The target is an NAD(P)-binding domain-containing protein from an Acidimicrobiia bacterium. The site combines an exposed strand with neighbouring helices and loops, and the binder is an antibody Fv.

Target sequence: MDLPQRRHQCIRYPLPATRNPPPAKKRMSGPPGAGSGERPAITGPGAPGRRYRPQMPVIVVGADTELGREVAAALTARDGEVRAFVTDPSSADPLRALGIKVAVGDVSDASHIEGAAHDVFSAVLLSEAASDDRERSFAASYEEVVSAWKQGVIEAGAKRILWIGPEPMPGSLETGVECASIDSSALSAGEVASEAVRLDDLADLDNP

Starting design: VH: EVQLQESGPSLVKPSQTLSLTCSVTGDYIDSRIWSWIRKFPGNKLEYMGYIDYFGGTGYHPSLKSRISITRDTSKNQHYLQLSSVTTEDTATYYCANDDFDYWGEGTLVTVSA VL: DIVLTQSPATLSVTPGDSVSLSCRASQSVRKYLHWYQQKSHESPRLLIKYASKLESGIPSRFSGSGSGTDFTLSINSVETEDFGMYFCQQSKSAISTFGGGTKLEIK

Co-folded model of the target and the binder:
């Protein structure tokens, strides 16, 4: 009998539609609706973690892809450091022009990913950058690159992984790192970018 | 093209601090991981430590109490300091990027009274 | 610490010979092993990265193989410019290590 495995699947967005939703049995004593006039209950440091997360860096792995660049750019609209990890050095200057800190390294090398992800809150991972491109990677498979990413960001102490791709992130994730998945085949590039910003802003993915 | 150049004194007395500068052209130093390596007489190479994209460092365990790697991004330079040197620290010192496809020319430092 | 053991320590050959240099790691470094050439009074020069990927500008007579703990650098038809020291280096650990080197010298 093997040791207990710690596994979870990232919630994938957009959520599936249902044809016949459950009857509306929800409590009416919940917070007032999400309409205009919301209460600014989030004040100062030390409030419970509702919509308030530490202002720590965010890193975009695959920022040299078209979608990755758009996601990274959208993240710069908020205060805080946005980092980009790219393998192609020629992608660096356009990203720097947006105020993004650029790390240049081998996308398949976990130690490069770890070094770039030091102190980040969220690691945004673009599945396109894990393509099996032998000129930029020594990994034998897409799954090996993704495994290196998970290793690097976890060892760097990242709190959250935001996966972006047409298919879910391969493999499982250990306890202690939140994750969400954005279906890039179901959303436009602008919608993907907006969703990445929204998910990065959440204090807790389990208590939206 | 990325180019690296080491600079600093070639002679240091025992118990003093060895201080070297690596000047980088052709890239921003906060876009790569940079390393210091030394070569002892007898052709033994020792990896001394690194400074990462954002100023984090790691050091060889035997050097941890005496080594410091720092940087100044405005000058595009990174620095090695090795305190309390002895004659056993006599070596050629190199800076390089972490992939070691770009190396400085190396600078010989002799520790002698 | 990951120890890299290179053998032989010295290899004496005539130009035109084909040779193989060995690097053995004390524990698996997967493919995080790299090969360097260093001639007298020069900086090390990267030849092969990640066990088998030939660096740009390196002659095709150089090749690398291996994974895990056993690695080989091969030089097909040694030329006079190839004599010098050869080092392996692992980057599996954040703090890297080098092998002790193999001296390739003219017979």

The site centres on strand residues Lys101 to Val104, the acidic loop carrying Asp106 and Asp109, and helical His112, Gly115 and Ala116. Arg83, Arg96 and Phe138 lie around these. Binder residues carry H: for the heavy chain or L: for the light, numbered sequentially along each chain; target residues have no prefix. All structures and outcomes here are computed rather than measured, and real binding may differ. The baseline is the best design so far, initially the starting one.

Design 1 puts glutamine in place of H:Phe54 and aspartate in place of L:Tyr50. The phenylalanine, in CDR-H2, rests against Arg83, Lys101 and Ala116. The tyrosine, in CDR-L2, hydrogen-bonds to Asp106 and Asp109 and lies against Phe138. The predicted effect on binding, judged against the baseline, is a large reduction. No reliable binding arrangement emerges. Lost ring contacts and a new negative charge beside the acidic loop could both contribute.

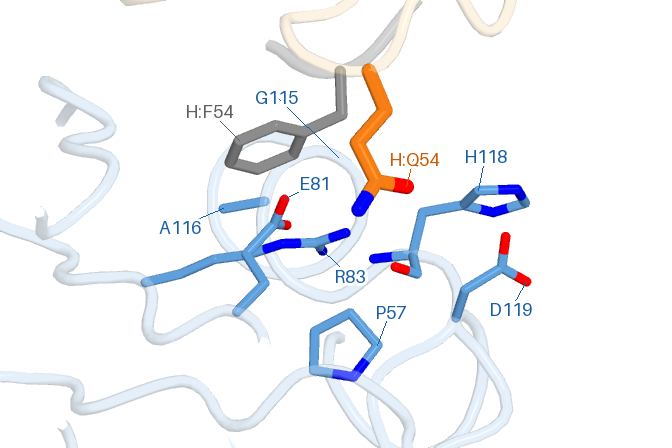
Glutamine (orange) in place of H:Phe54 (gray), overlaid on the baseline pose, with target residues including Arg83 and Ala116 in blue. In every panel, a dashed line is a polar contact in that particular model; the text counts only contacts that most of the models share.

Design 2 has asparagine in place of H:Tyr53, a CDR-H2 residue that covers Ala103, Val104, Gly115 and Ala116 and hydrogen-bonds to the Val104 backbone. Carrying this swap, the binder is expected to attach far less firmly. Its position becomes uncertain. Asparagine is probably too short and polar to fill this space between strand and helix.

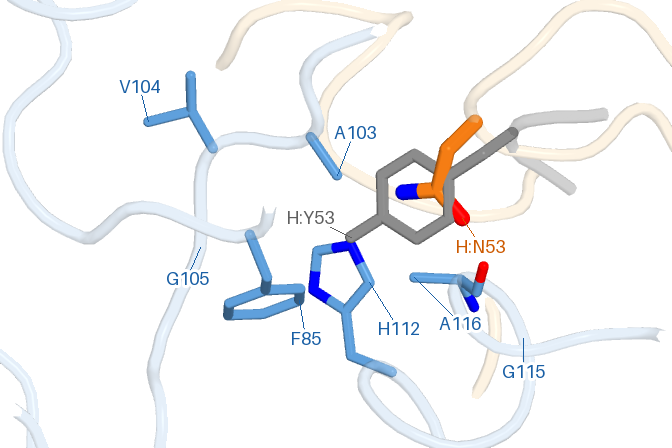
Asparagine in place of H:Tyr53, with Ala103, Val104, Gly115 and Ala116.

Design 3 uses phenylalanine in place of H:Ser31 and serine in place of L:Tyr32. In CDR-H1, H:Ser31 hydrogen-bonds to Arg96 and the Val102 backbone, and pairs backbone to backbone with Val104. In CDR-L1, L:Tyr32 leans on Asp109 and Phe138. The short version of the prediction: much worse binding. There is no dependable complex to inspect, so crowding at the strand and loss of the tyrosine ring both remain possible causes.

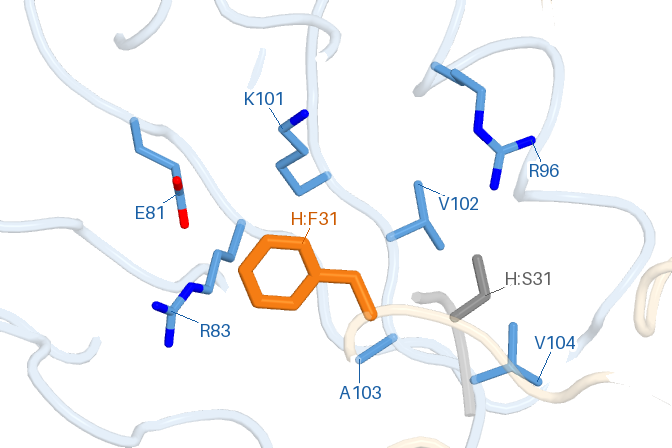
Phenylalanine in place of H:Ser31, with Arg96, Val102 and Val104.

Design 4 combines asparagine in place of H:Tyr53, the ring between strand and helix, with leucine in place of L:Tyr32, the ring against Asp109 and Phe138. The modelled effect is a large drop in binding from the baseline. The binder finds no convincing placement. Asparagine alone already does this, so little can be inferred about leucine.

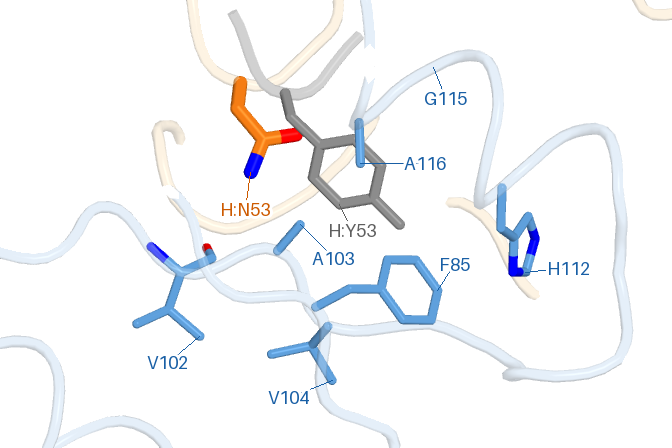
Asparagine in place of H:Tyr53, overlaid on the baseline pose beside Val104, His112 and Ala116.

Design 5 puts methionine in place of H:Tyr53 and valine in place of L:Lys31. The tyrosine bonds to the Val104 backbone, while the CDR-L1 lysine only grazes Phe138. With these swaps, the binder is predicted to hold far less firmly. Its contacts cannot be assigned reliably. Methionine lacks both ring and hydroxyl, making it the likelier cause, though neither swap is tested alone.

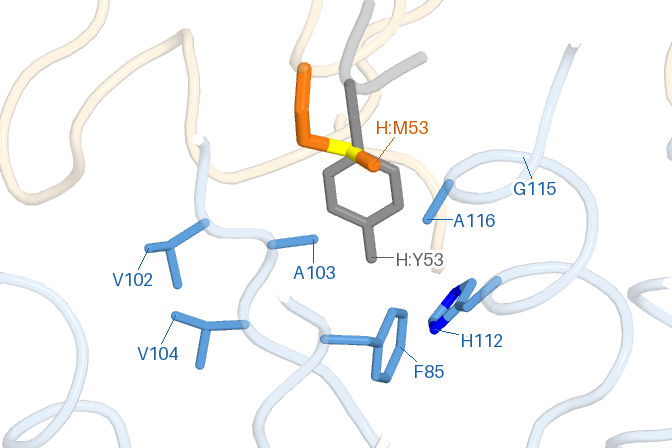
Methionine in place of H:Tyr53, with Phe85, Ala103, Val104 and Ala116.

Design 6 has histidine in place of H:Tyr28, which lies against Arg96 from CDR-H1, and aspartate in place of H:Phe54, which meets Arg83, Lys101 and Ala116. In brief, much weaker binding is expected. No trustworthy pose results. Although aspartate complements the nearby positive charges, this patch may prefer a ring against the nonpolar parts of those side chains. Histidine could also contribute.

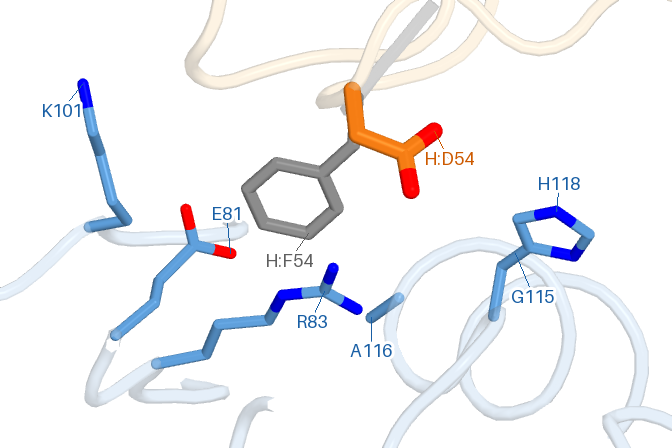
Aspartate in place of H:Phe54, overlaid on the baseline pose beside Glu81, Arg83 and Lys101.

Design 7 uses tyrosine in place of H:Arg32, a CDR-H1 residue resting on Val104. Judged against the baseline, the predicted effect on binding is an improvement, and this becomes the new baseline. Tyrosine also rests on Val104, while H:Asp99 now sits near the like-charged Asp109. These contacts do not explain the gain, although a neutral ring may suit the nonpolar valine better.

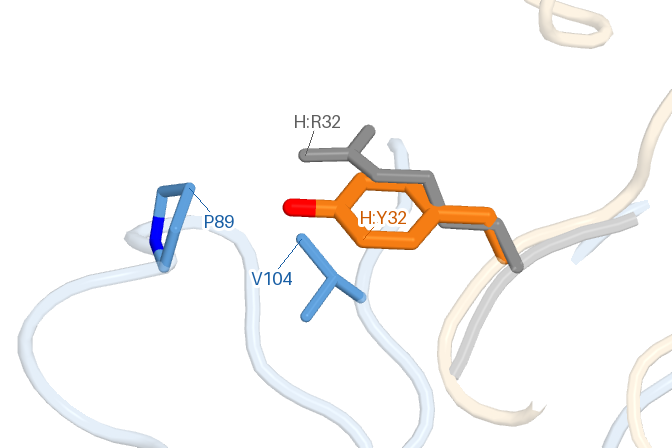
Tyrosine in place of H:Arg32, with Pro89 and Val104.

Design 8 puts valine in place of L:Arg30, which brushes Gln151 from CDR-L1. Carrying valine, the binder is expected to attach about as firmly as before. The new residue makes no consistent contact, suggesting a peripheral position. The baseline keeps arginine.

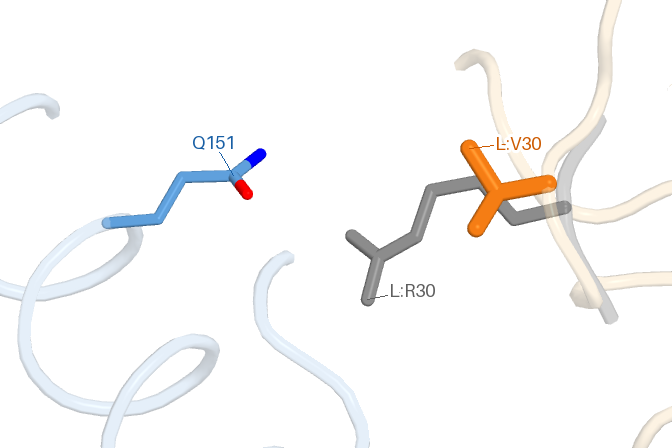
Valine in place of L:Arg30, with Gln151.

Design 9 has tyrosine in place of H:Phe100, in CDR-H3, and arginine in place of L:Lys31. Neither old residue touches the target consistently in the current baseline. The short version: better predicted binding, and both swaps carry forward. L:Arg31 lies against Phe138 and forms a salt bridge with Glu144, and L:Tyr50 settles against Asp109. H:Tyr100 has no lasting contact. Arginine's reach and flat charged group offer a plausible explanation, but its contribution is not isolated.

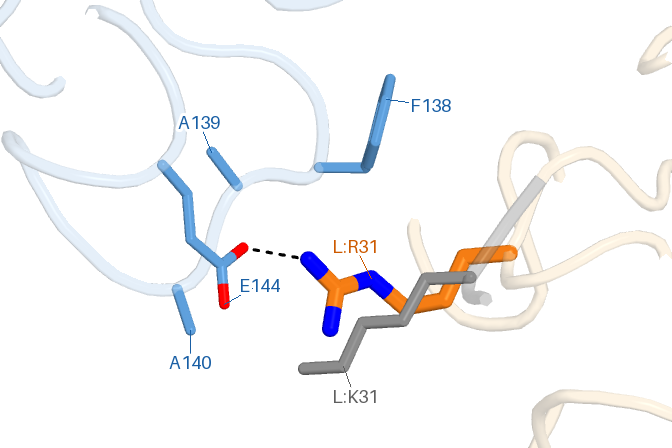
Arginine in place of L:Lys31, with Phe138 and Glu144.

Design 10 uses proline in place of H:Asp30, a CDR-H1 residue in faint contact with Val102. The computed effect on binding is a reduction, so the baseline stands. Proline only skims Arg96 and Val102. H:Phe54 gains contact with Lys101, but the H:Asp27 salt bridge to Arg96, the H:Ser31 bond to Val102 and the packing of L:Tyr50 against Asp106 disappear. Proline's rigid backbone may distort the loop.

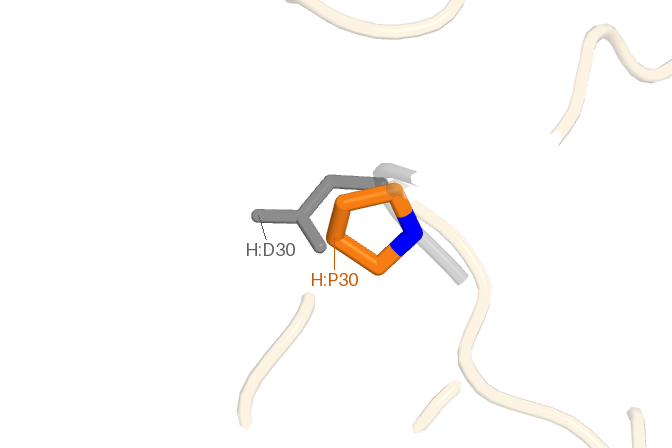
Proline in place of H:Asp30, with no target residue near enough to draw.

Design 11 puts asparagine in place of H:Asp98 and phenylalanine in place of H:Asp99, both in CDR-H3. H:Asp98 hydrogen-bonds to His112, while H:Asp99 just reaches Gly105, Asp106 and His112. With this pair, the binder is predicted to attach more firmly, and both swaps enter the baseline. H:Asn98 hydrogen-bonds to the Val104 backbone, rests against His112 and bonds to that histidine through its own backbone. H:Phe99 spreads across Val104, Gly105, Asp106, His112 and Arg136, though L:Tyr50 loses its packing against Asp106. Broader packing and less negative charge near the acidic loop probably help; each swap's share is unknown.

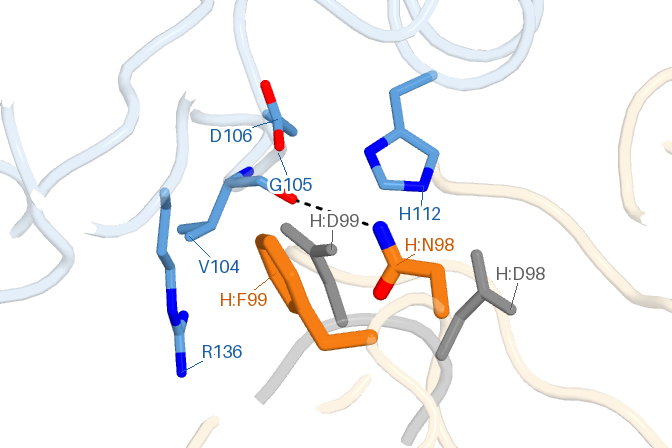
Asparagine in place of H:Asp98 and phenylalanine in place of H:Asp99, with Val104, Asp106, His112 and Arg136.

Design 12 has arginine in place of H:Tyr32, returning the starting residue to this contact with Val104. In short, worse binding is expected, and tyrosine stays. Arginine still touches Val104, so the contacts give no reason, but the preference agrees with design 7.

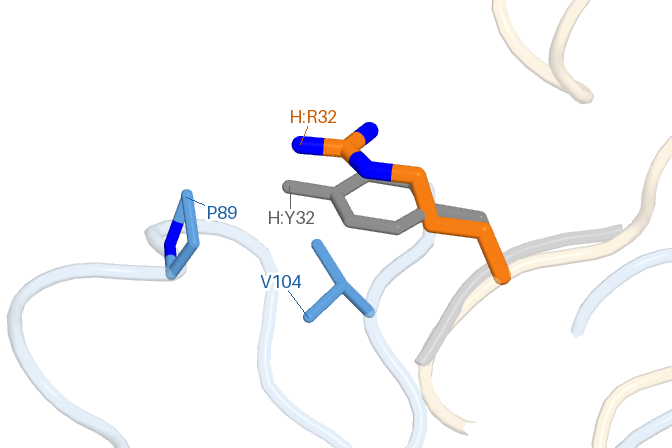
Arginine in place of H:Tyr32, with Pro89 and Val104.

Design 13 uses leucine in place of H:Tyr28, which lies along Arg96. The predicted effect on binding is roughly neutral, leaving the baseline unchanged. Leucine keeps that contact, and L:Arg30 gains a hydrogen bond to Gln151. Nonpolar bulk may be enough beside Arg96.

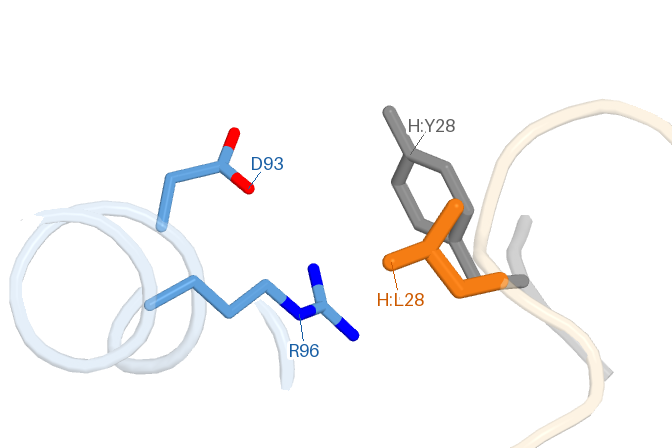
Leucine in place of H:Tyr28, with Asp93 and Arg96.

Design 14 puts glycine in place of H:Ser31, which bonds to Arg96, Val102 and Val104, and methionine in place of H:Asn98, which bonds to Val104 and His112. Carrying both, the binder is modelled as attaching less firmly, and neither is kept. Glycine retains only the backbone pairing with Val104, and methionine makes no stable contact. H:Tyr28 leaves Arg96, H:Tyr53 loses its hydrogen bond and H:Phe99 lifts off Val104, although H:Phe54 gains Val102 and Ala103. The original polar side chains may together keep the loops aligned on the strand.

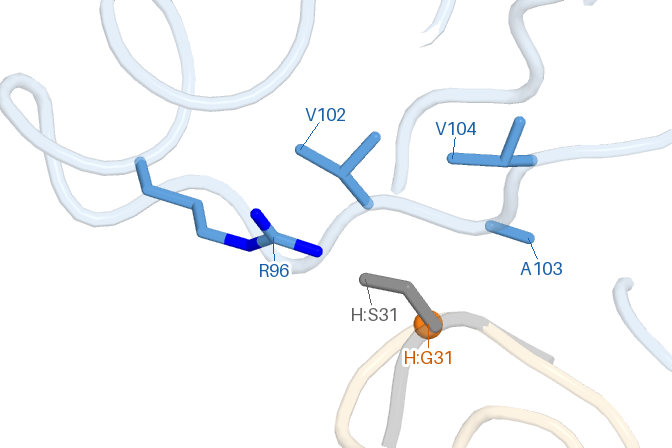
Glycine in place of H:Ser31, with Arg96, Val102 and Val104.

Design 15 has methionine in place of H:Phe99, which spans Val104 to Asp106, His112 and Arg136, and glycine in place of L:Tyr50, which bonds to Asp109 and rests against it and Phe138. The short version of the prediction: little change, so the baseline stays. Methionine covers only Gly105 and Asp106, glycine scarcely reaches Phe138, and the L:Arg31 salt bridge is lost. However, L:His34 and L:Lys49 now meet Phe138, and L:Lys49 forms a salt bridge with Asp106, which may compensate.

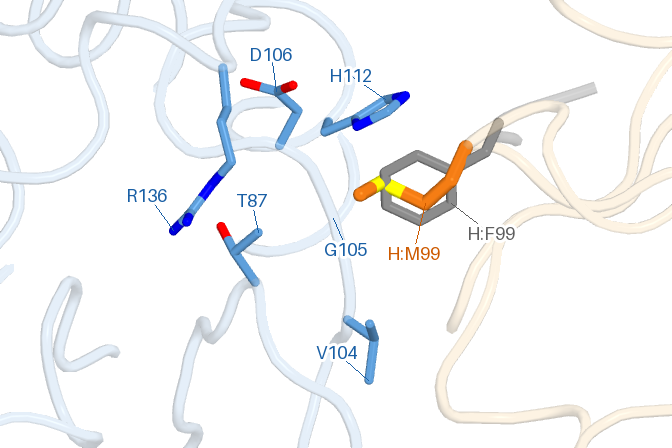
Methionine in place of H:Phe99, with Gly105, Asp106, His112 and Arg136.

The best overall is design 11, with a confidently modelled interface and far better predicted binding than the start. It carries H:Tyr32, H:Asn98, H:Phe99, H:Tyr100 and L:Arg31.

Final design: VH: EVQLQESGPSLVKPSQTLSLTCSVTGDYIDSYIWSWIRKFPGNKLEYMGYIDYFGGTGYHPSLKSRISITRDTSKNQHYLQLSSVTTEDTATYYCANNFYDYWGEGTLVTVSA VL: DIVLTQSPATLSVTPGDSVSLSCRASQSVRRYLHWYQQKSHESPRLLIKYASKLESGIPSRFSGSGSGTDFTLSINSVETEDFGMYFCQQSKSAISTFGGGTKLEIK

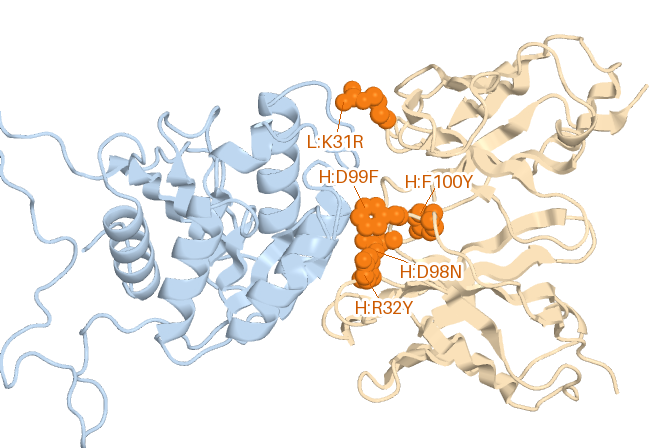
The final complex, with the target pale blue, the binder pale orange and side chains that differ from the start as orange spheres.

The predictions favor a binder anchored around Val104. That means small, polar H:Ser31 and H:Asn98 bonding to the strand's backbone, H:Tyr32 against the valine, and the rings of H:Tyr53 and H:Phe54 between strand and helix. The evidence is cleanest for these two tyrosines, each tested alone. Around the acidic loop and Phe138, the favored design uses H:Phe99, L:Tyr32 and L:Tyr50, with L:Arg31 reaching Glu144. There is latitude at H:Tyr28 and L:Arg30, and H:Phe99 and L:Tyr50 can change together when neighbours supply other contacts. The predictions argue against asparagine or methionine at H:53, arginine at H:32 and proline at H:30. Less certainly, they also discourage disturbing the strand's hydrogen bonds or placing acidic side chains near Asp106 and Asp109.